# Shaping a nanobody against Bphy_0213

A helix-borne tyrosine, with greasy and charged side chains for neighbours, marked the binding site on UPF0250 protein Bphy_0213 from Paraburkholderia phymatum. From there the site ran across strands to a small polar loop. Every structure and binding effect described here was computed, not measured, and could be mistaken.

Target sequence: MSPVNESLIDFPCDFPIKVMGKSHPDFQTTIVEVIRQFDGGFDAERVEVRPSSGGNYTGLTVTVRALNREHLDDIYRALTGHPMVKVVL

Starting nanobody: ELQLVESGGGLVQAGGSLTVSCAASGFTLSYDNMGWSRQAPGKERELVAYINYKGKLFYEDTVKGRFTISRDNAKNTLYLQMNSLKPEDTAMYYCARQDTERPYAIYWGQGTQVTVSG

The predicted pose of the binder on its target:
Amino acid sequence: MSPVNESLIDFPCDFPIKVMGKSHPDFQTTIVEVIRQFDGGFDAERVEVRPSSGGNYTGLTVTVRALNREHLDDIYRALTGHPMVKVVL
Amino acid sequence: ELQLVESGGGLVQAGGSLTVSCAASGFTLSYDNMGWSRQAPGKERELVAYINYKGKLFYEDTVKGRFTISRDNAKNTLYLQMNSLKPEDTAMYYCARQDTERPYAIYWGQGTQVTVSG
Repeated sequence: MSPVNESLIDFPCDFPIKVMGKSHPDFQTTIVEVIRQFDGGFDAERVEVRPSSGGNYTGLTVTVRALNREHLDDIYRALTGHPMVKVVL
Repeated sequence: ELQLVESGGGLVQAGGSLTVSCAASGFTLSYDNMGWSRQAPGKERELVAYINYKGKLFYEDTVKGRFTISRDNAKNTLYLQMNSLKPEDTAMYYCARQDTERPYAIYWGQGTQVTVSG
């Protein structure tokens, strides 16, 4: 399994981001709001939800339209800095 | 040159303990987000434990309370202390590095096998 390398990414592209945080009724809605600040056409129906076995955390896969490296970096930075978010992959 | 080298895997009886290590070179481990993932035969790789550069912790539900992720900055080494091991913990355990400046790129080590019998 190889790491994703930025030199292999052709922008613009649809890029899947995994976001994990403590379960909260507003978690998904909040993350979608963050994504939409960077991807105005983001479709909330494109969110995949991965529940944890014990219910303590919620995993989301959000597929964003990434325009370039700086745009993708900005999205990751916003998610990583969000208080509800524990992991962004 | 960046390297992640896992060690410390082995065969252990159910209920036992094991510590796996990940020696990092080519970067300062404490400035990045680090984690342990595992992959059992026929299954997808799953995140087990994670520590971000600010020290924020995450544990997968089935290991919470049994596993502890930690780092030793002086040795530039990441650890996973595994207690109360169960047969379902059997997997290849991979050290992962997420560069805080390029977080969409995840770098993996070669893995160390943990096998829990009984």

Residues are numbered sequentially along each chain, not by an antibody scheme. The starting binder, which served as the first lead, laid its CDR3 loop against the target's helical patch, while CDR2 and the framework met the strands and polar loop.

Variant 1. The mutation p.Tyr104Arg replaced a CDR3 ring nestled among the target's Glu6, Ile9, Phe15, Arg69, Leu72, Asp73 and Tyr76. Once it was made, the binder was predicted to bind more loosely. No reliable pose emerged, but a charged side chain probably suited this largely hydrophobic pocket poorly.

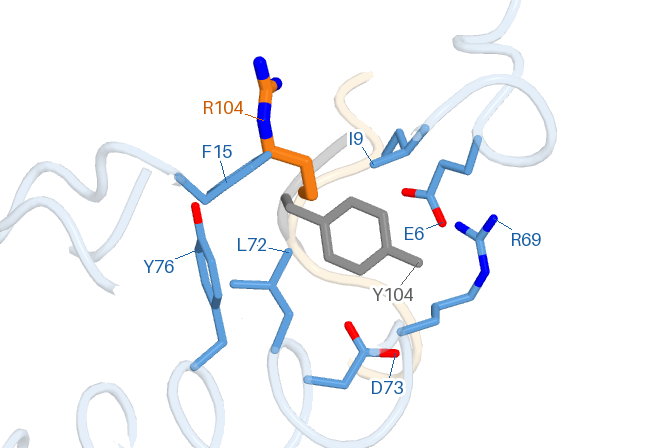
The p.Tyr104Arg site, with the old side chain gray, the new one orange, and target residues including Phe15, Leu72 and Tyr76 blue. The close-ups each come from a single predicted structure, whose polar contacts are dashed; the text goes by what most predictions agree on, which may be fewer bonds.

Variant 2. In CDR2, p.Lys56Glu came with p.Phe58Gln. Lys56 had touched target Lys86 and hydrogen-bonded to the Val85 backbone, while Phe58 had covered target Met20, Tyr57, Lys86 and Val87. With both in place, the binder was expected to bind worse. Its placement was uncertain; lost aromatic packing was a plausible cause, though neither mutation was tested alone.

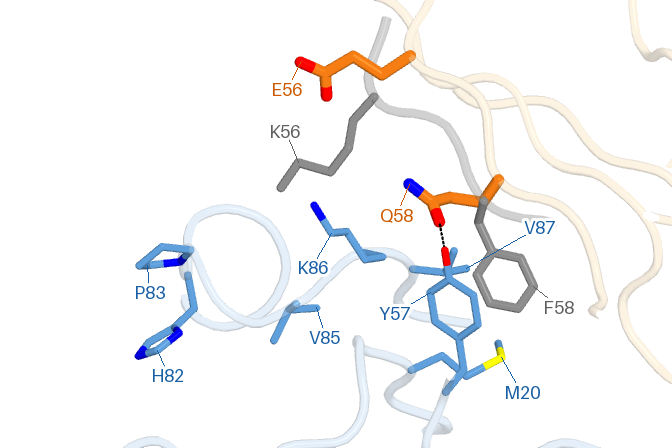
Binder p.Phe58Gln and p.Lys56Glu, with target Met20, Tyr57, Val85, Lys86 and Val87.

Variant 3. Here p.Tyr50Leu changed a CDR2 residue resting on target Val87, and p.Glu101Asn changed a CDR3 residue grazing target Asp73. The prediction was for weaker binding than the current lead. Without a dependable model, one could only guess that leucine covered the strand less well than the broad ring.

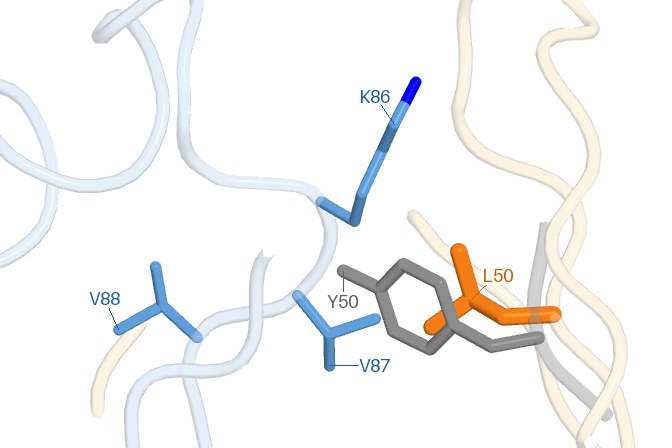
Binder p.Tyr50Leu beside target Lys86, Val87 and Val88.

Variant 4. The pair p.Lys56Phe and p.Ile106Asn altered the binder's contacts with target Val85 and Lys86, and with target Leu89, respectively. Predicted affinity was compromised. The new contacts were unresolved, but phenylalanine cannot donate lysine's hydrogen bond, and polar asparagine was probably a poor partner for leucine.

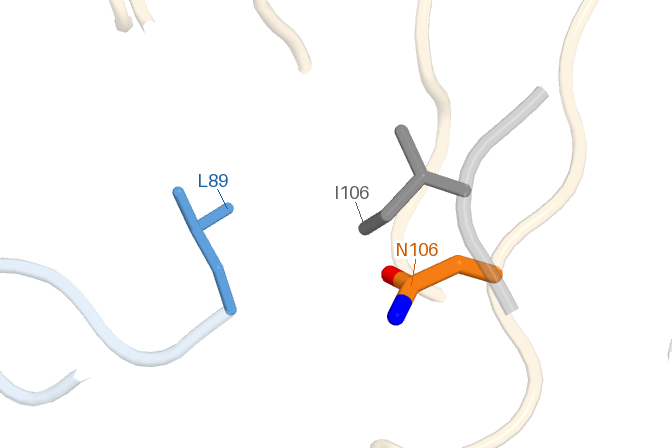
Binder p.Ile106Asn beside target Leu89.

Variant 5. With p.Tyr104Glu, an acid replaced the ring lying against target Phe15, Leu72 and Tyr76. Compared with the current lead, still the starting design, this produced looser modelled binding. No trustworthy pose was found. Both charges had now fared poorly here, suggesting that losing the ring mattered more than the sign of the charge.

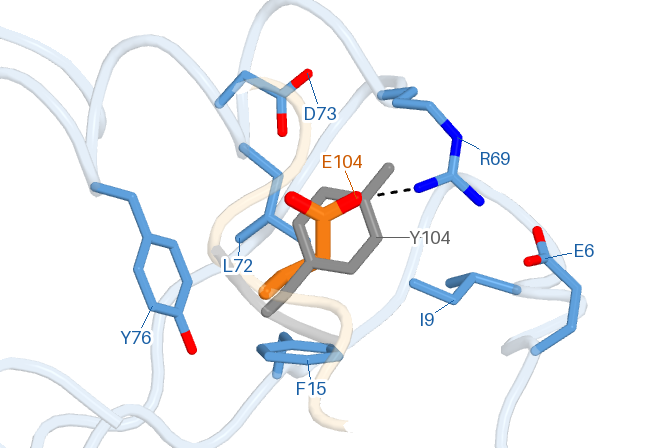
Binder p.Tyr104Glu among target Glu6, Phe15, Leu72, Asp73 and Tyr76.

Variant 6. CDR3 received p.Asp99Leu, p.Arg102His and p.Ala105Leu. Asp99 had no stable target partner, Ala105 brushed target Val4, and Arg102 formed a salt bridge with target Glu6 while lying near the target's positive Arg69. As a result of the three mutations, predicted affinity was gained, and this became the current lead. His102 rested against target Arg69 and hydrogen-bonded to Asp73; neither leucine made a lasting contact. Binder Tyr107 picked up target Val4, while binder Lys56 released target Val85 and Lys86. Reduced charge repulsion may have helped, but no mutation could be credited alone.

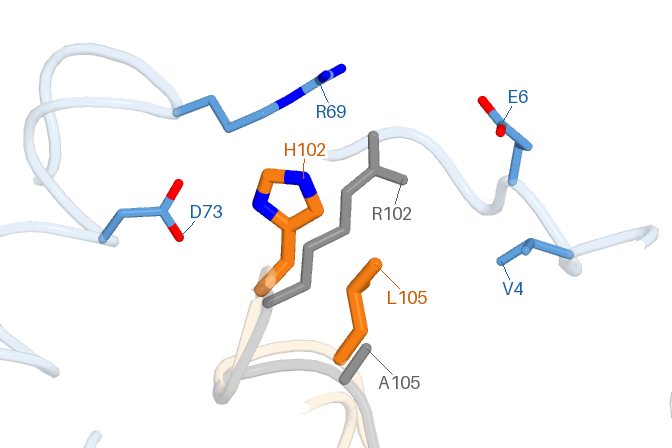
Binder p.Arg102His and p.Ala105Leu, with target Val4, Glu6, Arg69 and Asp73.

Variant 7. This combined p.Gly26His, at a CDR1 position without steady target contact, with p.His102Asp and p.Tyr104Met, which replaced the partner of target Asp73 and the pocket-filling ring. With these in place, the binder was expected to bind far worse. It could not be placed reliably. Aspartate may have repelled target Asp73, and flexible methionine may have filled the pocket poorly.

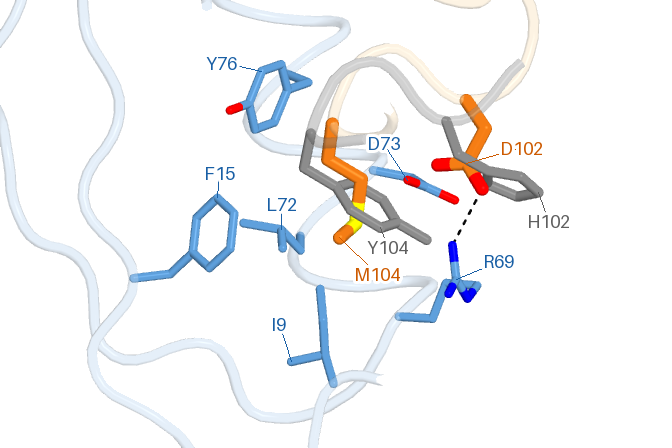
Binder p.Tyr104Met and p.His102Asp, with target Phe15, Arg69, Asp73 and Tyr76.

Variant 8. The single mutation p.Pro103Ala changed a CDR3 residue leaning on target Tyr76. The computed binding improved, making this the current lead. Alanine kept the Tyr76 contact. Elsewhere, binder Glu44 lost a salt bridge to target Arg50, binder Leu47 left target Val87, and binder Asp61 lost a hydrogen bond to the target's Asn56 backbone. The contacts did not explain the gain; perhaps the loop settled more easily without proline's constraint.

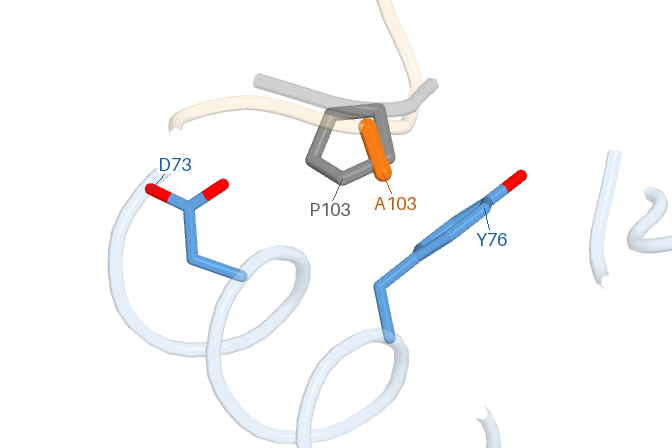
Binder p.Pro103Ala beside target Asp73 and Tyr76.

Variant 9. Next, p.Tyr59Ile altered a CDR2 residue that skimmed target Tyr57, and p.Tyr104Lys replaced the ring contacting target Ile9, Phe15, Arg69, Leu72 and Tyr76. Predicted affinity was severely compromised. There was no convincing pose, but the cost of burying a charge would fit the earlier results at position 104.

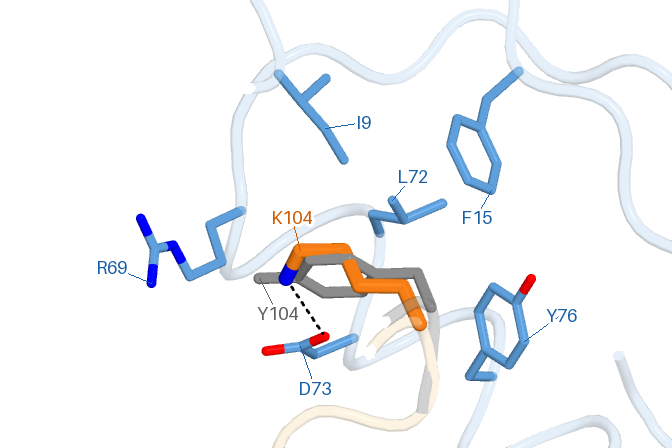
Binder p.Tyr104Lys among target Ile9, Phe15, Arg69, Leu72 and Tyr76.

Variant 10. The mutations p.Leu29Ile in CDR1 and p.Thr100Val in CDR3 changed residues with no persistent target contact. Compared with the current lead, they produced slightly tighter predicted binding and were carried forward. Neither new residue engaged the target, but the framework contacts lost in variant 8 returned. Any benefit was probably indirect, through loop shape or internal packing.

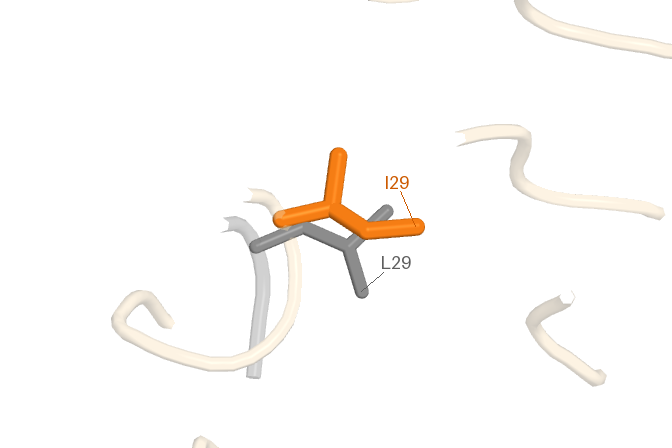
Binder p.Leu29Ile, with no target residue near enough to draw.

Variant 11. Three reversions followed: p.Ile29Leu, p.His102Arg and p.Ala103Pro. Ile29 had no regular partner, His102 bonded to target Asp73, and Ala103 touched target Tyr76. As a result of these reversions, predicted affinity fell. Arg102 formed a salt bridge with target Asp73 but pressed against the like-charged Arg69, while Pro103 kept the Tyr76 contact. Binder Leu47 lost target Met20 and Leu89, although contacts appeared near the target's N-terminus. Repulsion and a stiffer loop may both have contributed.

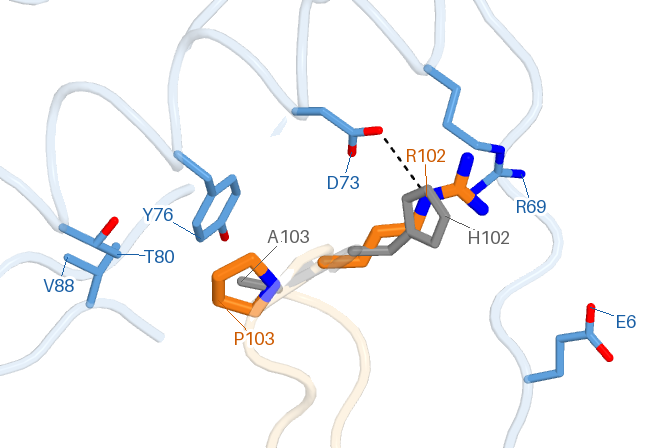
Binder p.His102Arg and p.Ala103Pro, with target Glu6, Arg69, Asp73 and Tyr76.

Variant 12. In CDR2, p.Phe58Lys replaced the ring covering target Met20, Tyr57, Lys86 and Val87, and p.Tyr59Val replaced its lightly engaged neighbour. Once both were made, the binder was predicted to bind far more loosely. No pose was dependable, but lysine would have brought a charge onto a greasy patch, close to the target's own Lys86.

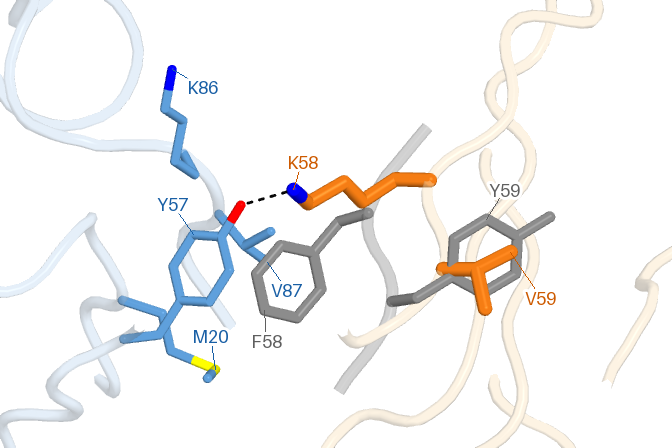
Binder p.Phe58Lys and p.Tyr59Val, with target Met20, Tyr57, Lys86 and Val87.

Variant 13. Here p.Phe58Leu changed the same ring, alongside p.Gln98Tyr and p.Tyr107Ile. Binder Gln98 had hydrogen-bonded to the target's Val88 backbone, while Tyr107 only grazed target Val4. With all three in place, the binder was expected to bind much worse. The geometry remained uncertain; a smaller packing surface at 58 and loss of glutamine's bond were both possible causes.

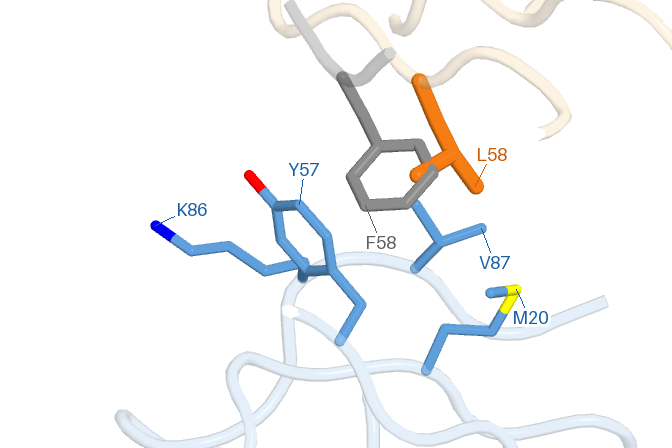
Binder p.Phe58Leu beside target Met20, Tyr57, Lys86 and Val87.

Variant 14. The mutation p.Phe58Trp enlarged that ring, while p.His102Arg and p.Ala103Pro replaced the partners of target Asp73 and Tyr76. The computed binding was essentially unchanged, so the current lead stayed. Trp58 kept target Met20, Tyr57 and Val87 but not Lys86. Arg102 formed salt bridges with target Glu6 and Asp73, though still near Arg69, and binder Tyr104 also bonded to Asp73. Binder Glu44 and Leu47 lost contacts. Since the same CDR3 reversions featured in variant 11, tryptophan or the added polar bonds may have offset a cost.

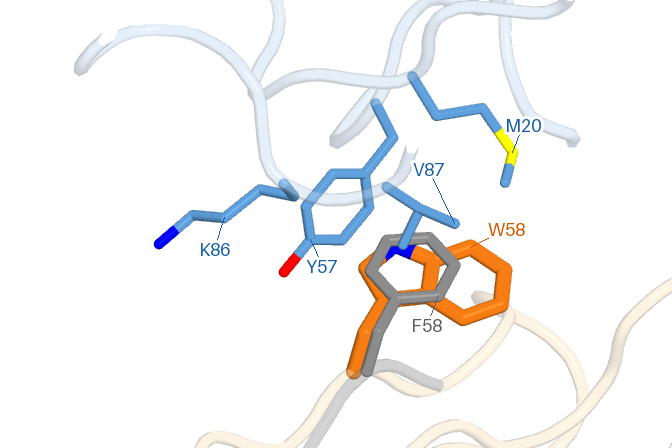
Binder p.Phe58Trp beside target Met20, Tyr57, Lys86 and Val87.

Variant 15. The pair p.His102Ser and p.Ala103Pro again changed the residues touching target Asp73 and Tyr76. Predicted affinity was sharply reduced. Ser102 scarcely reached Asp73, while Pro103 stayed on Tyr76. New contacts elsewhere, including a bond from binder Tyr104 to target Asp73, did not compensate. Serine was probably too short to stand in for histidine, and proline may have added to the loss.

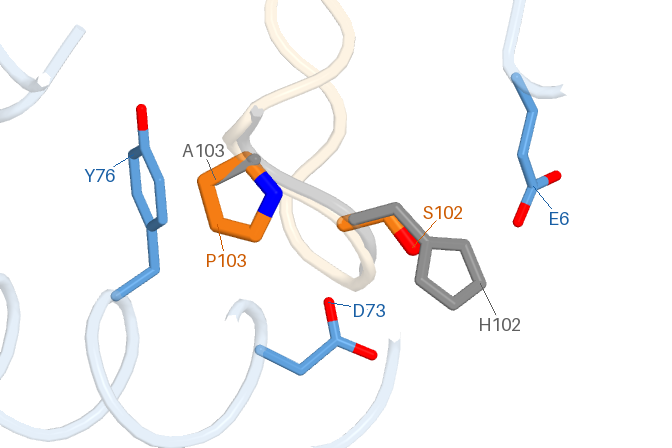
Binder p.Ala103Pro and p.His102Ser, with target Glu6, Asp73 and Tyr76.

The best design overall was variant 10, carrying p.Leu29Ile, p.Asp99Leu, p.Thr100Val, p.Arg102His, p.Pro103Ala and p.Ala105Leu. It was predicted to bind far better than the start, with moderate confidence in the modelled interface.

Final sequence: ELQLVESGGGLVQAGGSLTVSCAASGFTISYDNMGWSRQAPGKERELVAYINYKGKLFYEDTVKGRFTISRDNAKNTLYLQMNSLKPEDTAMYYCARQLVEHAYLIYWGQGTQVTVSG

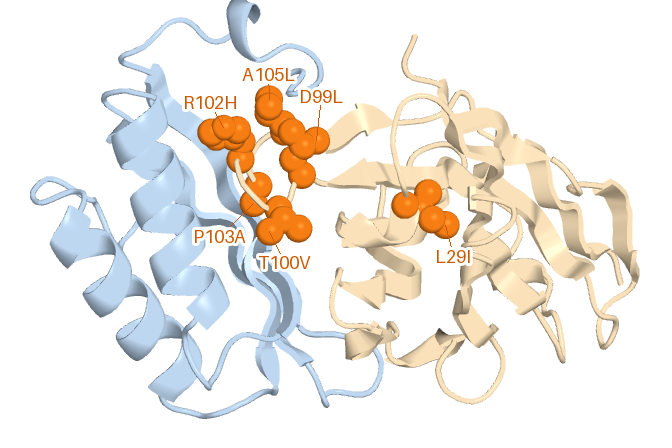
The final complex, with the target pale blue, the binder pale orange, and side chains that differ from the start as orange spheres.

The predictions favored a binder with two aromatic anchors: Tyr104 in the target pocket of Ile9, Phe15, Leu72 and Tyr76, and Phe58 over target Met20, Tyr57, Lys86 and Val87. Tryptophan at 58 was tolerated in one combination. They also favored alanine over proline at binder position 103 and, less directly tested, histidine at 102, which reached target Asp73 without setting a full positive charge beside Arg69.

In support, the binder's hydrophobic Leu47, Tyr50 and Ile106 covered the target strand around Val87 and Leu89. Binder Gln98 and Asp61 hydrogen-bonded to target backbone, and binder Glu44 paired with target Arg50. The predictions argued most directly against a charge at 104. Combined mutations also cautioned against non-aromatic residues at 58, short or acidic ones at 102, and a polar one at 106.